Tuning a nanobody against a bacterial anti-sigma factor antagonist

An arginine on a helix, with the nanobody's CDR3 gathered around it, is the landmark of this site. The target is a bacterial anti-sigma factor antagonist, possibly just one domain of it, and the binder is a 114-residue VHH.

Target sequence: MFSMQLEPHGVVRLTGRLDASEADRAIDGLDAITGPVTLDCSNLEYISSAGLSVMLVTHRRLRAAGHALRLTNLQPRVRNVFTYAGLHRVLQIE

Starting nanobody: QVQLQESGGGLVQAGGSLRLSCAASGSISDSDIVGWYRQAPGKQREFVAISGIGIKYYAGSVKGRFTISRDNAKNTVYLQMNSLEPEDTAVYYCNVYDGGTDYWGQGTQVTVSA

Computed backbone of the complex, before any changes:
Amino acid sequence: MFSMQLEPHGVVRLTGRLDASEADRAIDGLDAITGPVTLDCSNLEYISSAGLSVMLVTHRRLRAAGHALRLTNLQPRVRNVFTYAGLHRVLQIE
Amino acid sequence: QVQLQESGGGLVQAGGSLRLSCAASGSISDSDIVGWYRQAPGKQREFVAISGIGIKYYAGSVKGRFTISRDNAKNTVYLQMNSLEPEDTAVYYCNVYDGGTDYWGQGTQVTVSA
């Protein structure tokens, strides 16, 4: 199960498992945000390669508009997926 | 500095195919993020396909019809476009992102007639 909750100041809380079945919906949901985005990943338990694509596509869109995408509070196992994929080189992960 | 040159655009009837090429003036590695974007008249540039870091992803409107690929020996990125529809008519842009800098081509026109 995967959900996104928009919070004040451009924060989006991610919860559950972001996989191929959720990727298109996640991109569409994030596309509605026109300013900088901070993803609170404290409740993000799993991410697949399709989920990594959501982050990359969103990053590319926001960068084209002059805004940052920041990821915060990644759990260790999920952070390792980002690092192994090399996304730590292209994303703002805190 | 990387310079990108698109080619392979043109006029094609609906249902047809085209293969776009994007020649890079420098090396493209598997860690670089490559992509294709398009812009129709009066519309914003939109995402078409992206590849890199072991993933490929396509816009929903082209999924199953378009395939992004690359040939590192030729420093070239491709977009195979099958089952073309009039709604695919646009200028297509190649993009390479190395993690710090975006490089864009000048675009190639694709026109799909009914």

Structures and outcomes here all come from computer prediction, and none is measured. Numbering runs sequentially along each chain, without an antibody scheme. Mutations are always in the binder, and each variant is compared with the template, meaning the best design so far.

That arginine is target R60, which starts out touching binder N95, Y97 and D102. Nearby, binder isoleucines in CDR1 and CDR2 lie against target L52, L56 and L87.

Variant 1. G54I adds a branched hydrophobic side chain in CDR2, where the glycine has no steady target contact. If it is applied, predicted binding goes up sharply. I54 packs against target L52, Y84 and A85, while target L87 trades binder I53 for I55. The isoleucine probably buries a greasy patch that glycine leaves uncovered. This becomes the template.

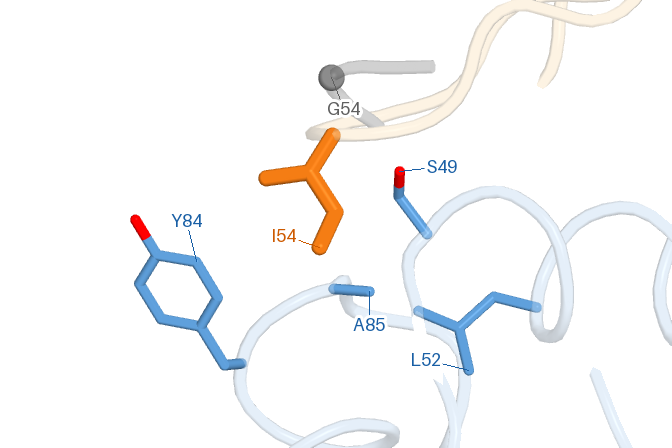
G54I beside target S49, L52, Y84 and A85, with the old residue in gray, the new one in orange and the target in blue. These views use one predicted model apiece and draw its polar contacts as dashes; a bond that most other predictions lack is treated as absent in the text.

Variant 2. Y97W and D102I both alter CDR3. Y97 hydrogen-bonds to target H59 and rests against H59, R60, R63 and V90, while D102 forms salt bridges with target R60 and R63. With the pair, modelled binding weakens greatly, and no reliable pose emerges. Losing the hydroxyl, losing the charge or adding bulk could each be responsible.

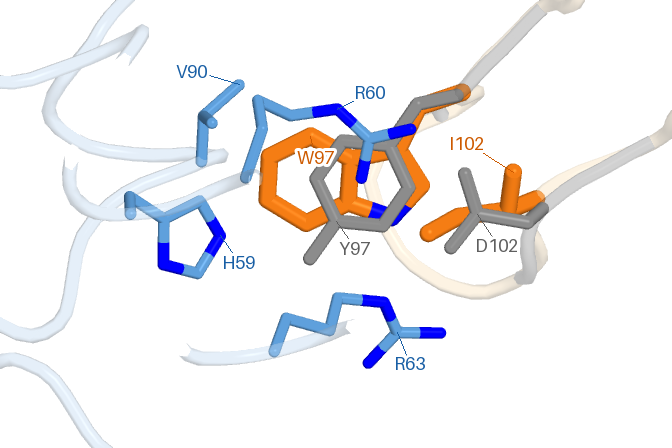
Y97W and D102I, laid onto the template's pose, with target H59, R60, R63 and V90.

Variant 3. D102Y alone replaces the aspartate bridging target R60 and R63 with an aromatic ring. On this prediction, it would make binding much weaker. The binder has no dependable placement. Tyrosine can stack against arginine, but that apparently cannot substitute for a negative charge here.

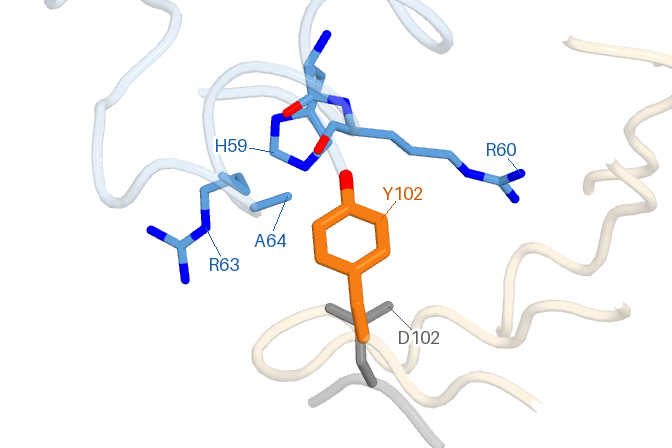
D102Y with target H59, R60, R63 and A64.

Variant 4. D102Q offers the same arginines a neutral amide in place of the carboxylate. It leaves the nanobody a much weaker predicted binder, again without a trustworthy pose. Since even a polar replacement does badly, the charge is probably what matters, although glutamine's extra length could contribute.

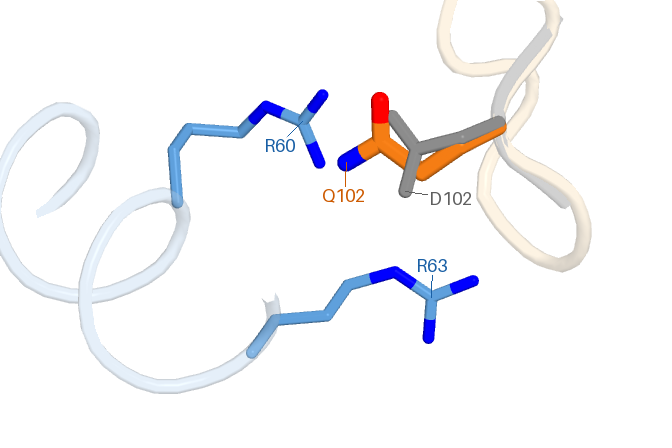
D102Q, overlaid on the template's pose, with target R60 and R63.

Variant 5. N95W puts a large ring at the base of CDR3, where the asparagine hydrogen-bonds to target R60. If it goes in, computed binding drops steeply, and the docking becomes uncertain. Tryptophan lacks the amide oxygen that can accept a bond from arginine, and it may also crowd this spot.

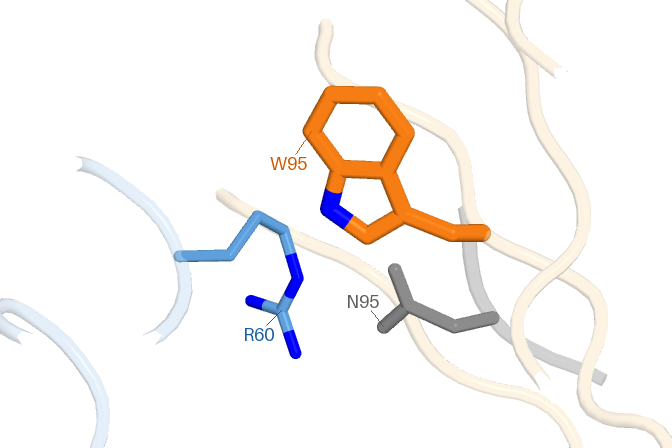
N95W next to target R60.

Variant 6. Y57L in CDR2 comes with G99M in CDR3. Y57 hydrogen-bonds to target D24 and lies against I27, S53 and V57, while G99 only grazes target R89 and V90. With both, predicted binding weakens severely, and no convincing pose remains. The cause could be the lost aromatic ring, the added side chain at 99, or both.

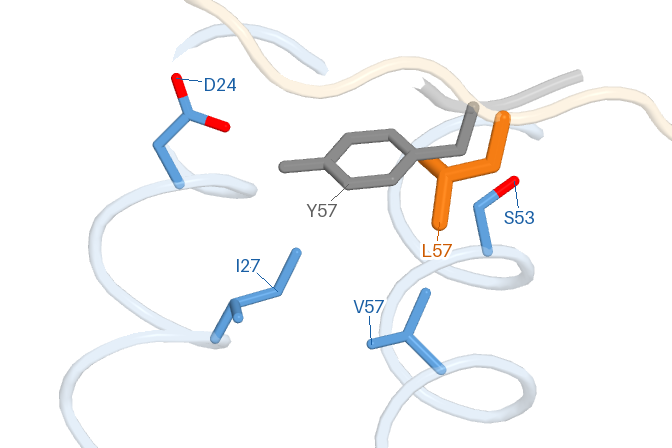
Y57L among target D24, I27, S53 and V57.

Variant 7. G100A adds a methyl group to a CDR3 glycine whose backbone hydrogen-bonds to target R63. On this prediction, binding would be about the same. A100 keeps that bond, which makes sense for a main-chain contact. The template retains glycine.

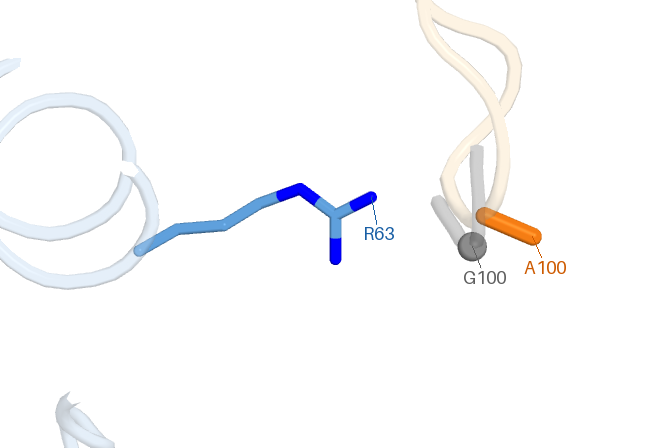
G100A beside target R63.

Variant 8. I53Q makes a CDR2 residue resting on target A85 polar. It leaves the nanobody a weaker binder in the model. Q53 still touches A85, but binder I54 loses target L52, and binder I55 loses target L87 while gaining S49. The isoleucine may therefore help seat its neighbors on the hydrophobic patch.

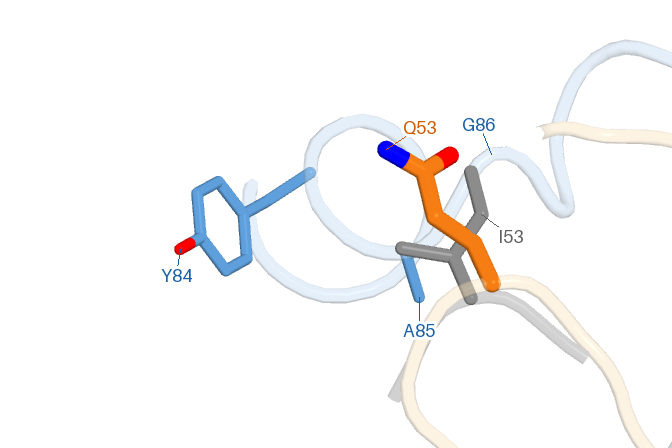
I53Q near target Y84, A85 and G86.

Variant 9. K56R in CDR2 is paired with G99P. The lysine just brushes target S53, and the glycine skims target R89 and V90. If both are applied, predicted binding goes far down. R56 stays marginal, P99 packs against target R89, and binder F47 picks up target V57. These added contacts do not explain the decline. Proline may restrict the loop's shape, but its effect is not isolated.

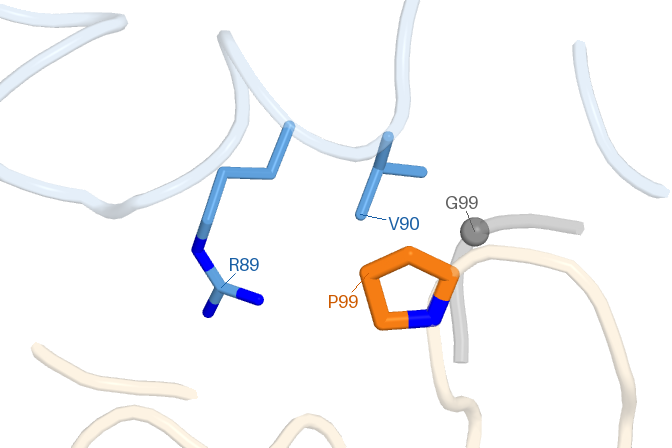
G99P with target R89 and V90.

Variant 10. S31E and D32E place glutamates in CDR1, where S31 hydrogen-bonds to target R89 and D32 hardly reaches it. With these, modelled binding weakens. E31 packs against R89 and forms a salt bridge and a backbone hydrogen bond with it, while E32 remains peripheral. However, binder I55 loses target L56, so an attractive charge pair at the edge may come at the expense of central packing.

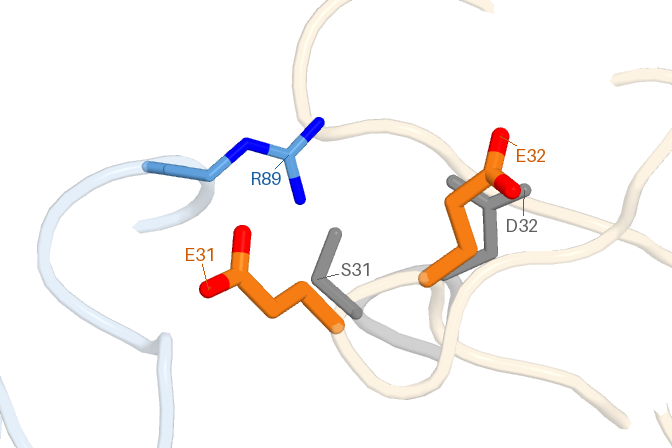
S31E and D32E beside target R89.

Variant 11. G99R changes only the glycine lying lightly against target R89 and V90. On this prediction, it would make binding far weaker, and the complex has no well-defined pose. Repulsion from R89 is possible, but every variant that replaces G99 has scored below the template so far, suggesting a need for glycine's small size or flexibility.

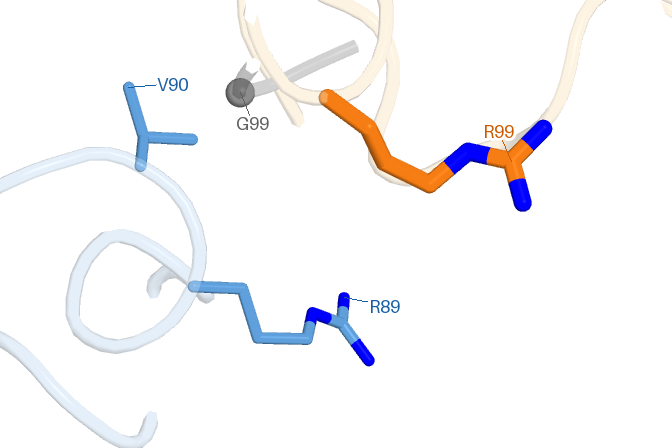
G99R near target R89 and V90.

Variant 12. I50N and K56Y both sit in CDR2. I50 packs against target L56, and K56 has only glancing contact with target S53. Together they leave a much weaker predicted binder with no settled pose. A polar amide is a poor partner for leucine, so I50N is a plausible cause, though the tyrosine could also contribute.

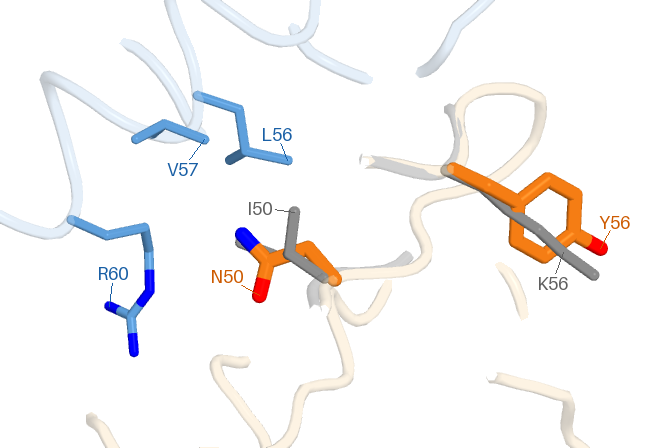
I50N and K56Y, placed on the template's pose, with target L56, V57 and R60.

Variant 13. G99S and G100S replace the CDR3 glycines, the first barely meeting target R89 and V90, the second bonding to target R63 through its backbone. If both are applied, computed binding goes down. S100 keeps the bond, and S99 packs against target V90 while binder Y97 loses that contact. Even small side chains may disturb this loop. Alanine's tolerance at 100 points tentatively toward position 99.

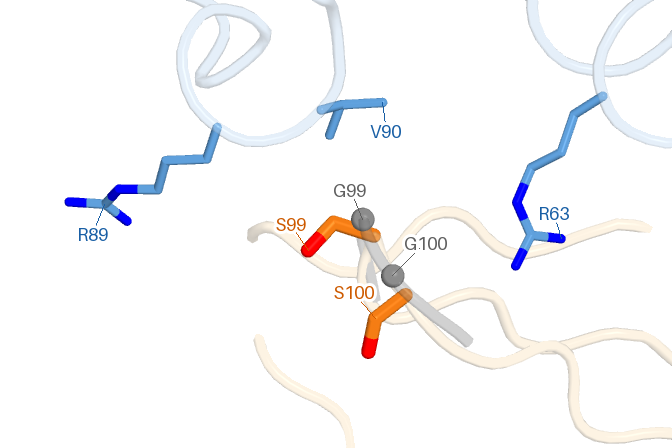
G99S and G100S with target R63, R89 and V90.

Variant 14. S31G removes the serine that hydrogen-bonds to target R89, and Y57W enlarges the ring that bonds to target D24 and covers I27, S53 and V57. With this pair, predicted binding improves. G31 only grazes target V90. W57 keeps target S53 and V57 and gains A23, giving up I27 and the D24 bond. A broader ring may suit this surface, or glycine may relax CDR1, and neither is tested alone. Both mutations enter the template.

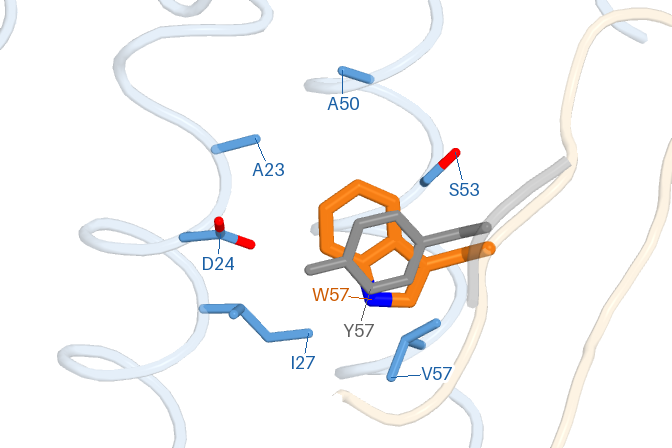
Y57W among target A23, D24, I27, A50, S53 and V57.

Variant 15. I50M swaps a branched side chain, now against target L56 and R60, for a longer, flexible one. On this prediction, binding would be much weaker, and no credible pose is found. Methionine is hydrophobic too, so this position seems to need isoleucine's compact shape as well as its greasiness.

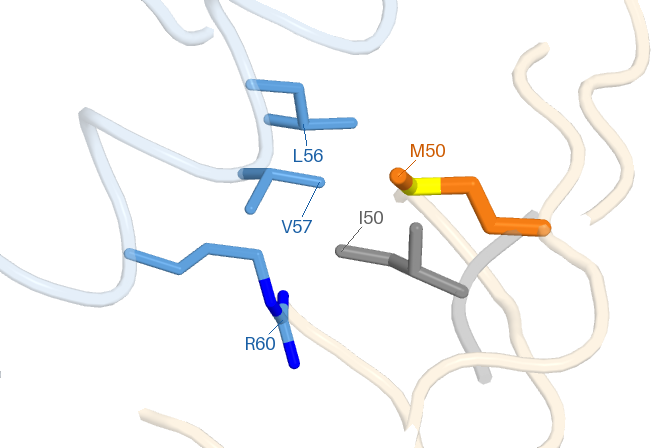
I50M with target L56, V57 and R60.

Variant 16. S29A changes a CDR1 serine with no steady target contact, and I54R replaces the isoleucine nestled against target S49, L52, Y84 and A85. They leave a far weaker binder in the model. A29 also makes no steady contact, and R54 merely brushes target S49 and Y84. Binder I50 loses target R60, while binder W57 gains target I27. A charge on the hydrophobic patch is the likelier cause, consistent with variant 1.

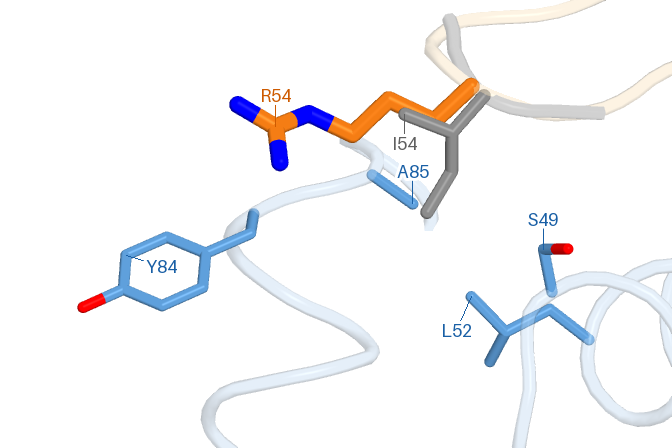
I54R beside target S49, L52, Y84 and A85.

The best design overall is variant 14, carrying S31G, G54I and Y57W. Its predicted binding is far better than the starting nanobody's, with moderate confidence in the interface. In this model, binder framework residue K63 also forms a salt bridge with target D24.

Final nanobody: QVQLQESGGGLVQAGGSLRLSCAASGSISDGDIVGWYRQAPGKQREFVAISGIIIKWYAGSVKGRFTISRDNAKNTVYLQMNSLEPEDTAVYYCNVYDGGTDYWGQGTQVTVSA

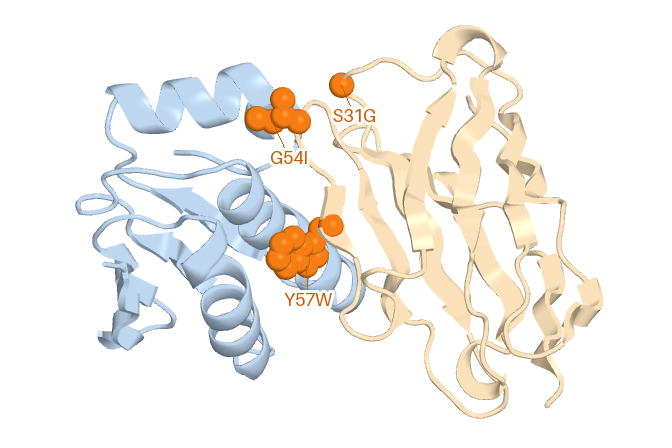
The whole final complex, with the target in pale blue, the binder in pale orange and side chains that differ from the start as orange spheres.

For this target, the predictions favor a hydrophobic CDR2 alongside a polar CDR3. Binder I54 covers target L52, Y84 and A85, flanked by I53 and I55, while binder I33 and I50 lie against target L56. Binder position 57 appears to suit a large aromatic, with tryptophan favored in combination with G31.

On the polar side, the predictions favor binder D102 facing target R60 and R63, N95 bonding to target R60, and probably Y97 bonding to target H59. Binder position 99 does best as glycine, while 100 tolerates alanine. They argue against neutralizing 102, adding bulk at 95, reshaping I50 or putting polar side chains into the CDR2 isoleucine cluster. An added contact with target R89 is not enough to improve predicted binding.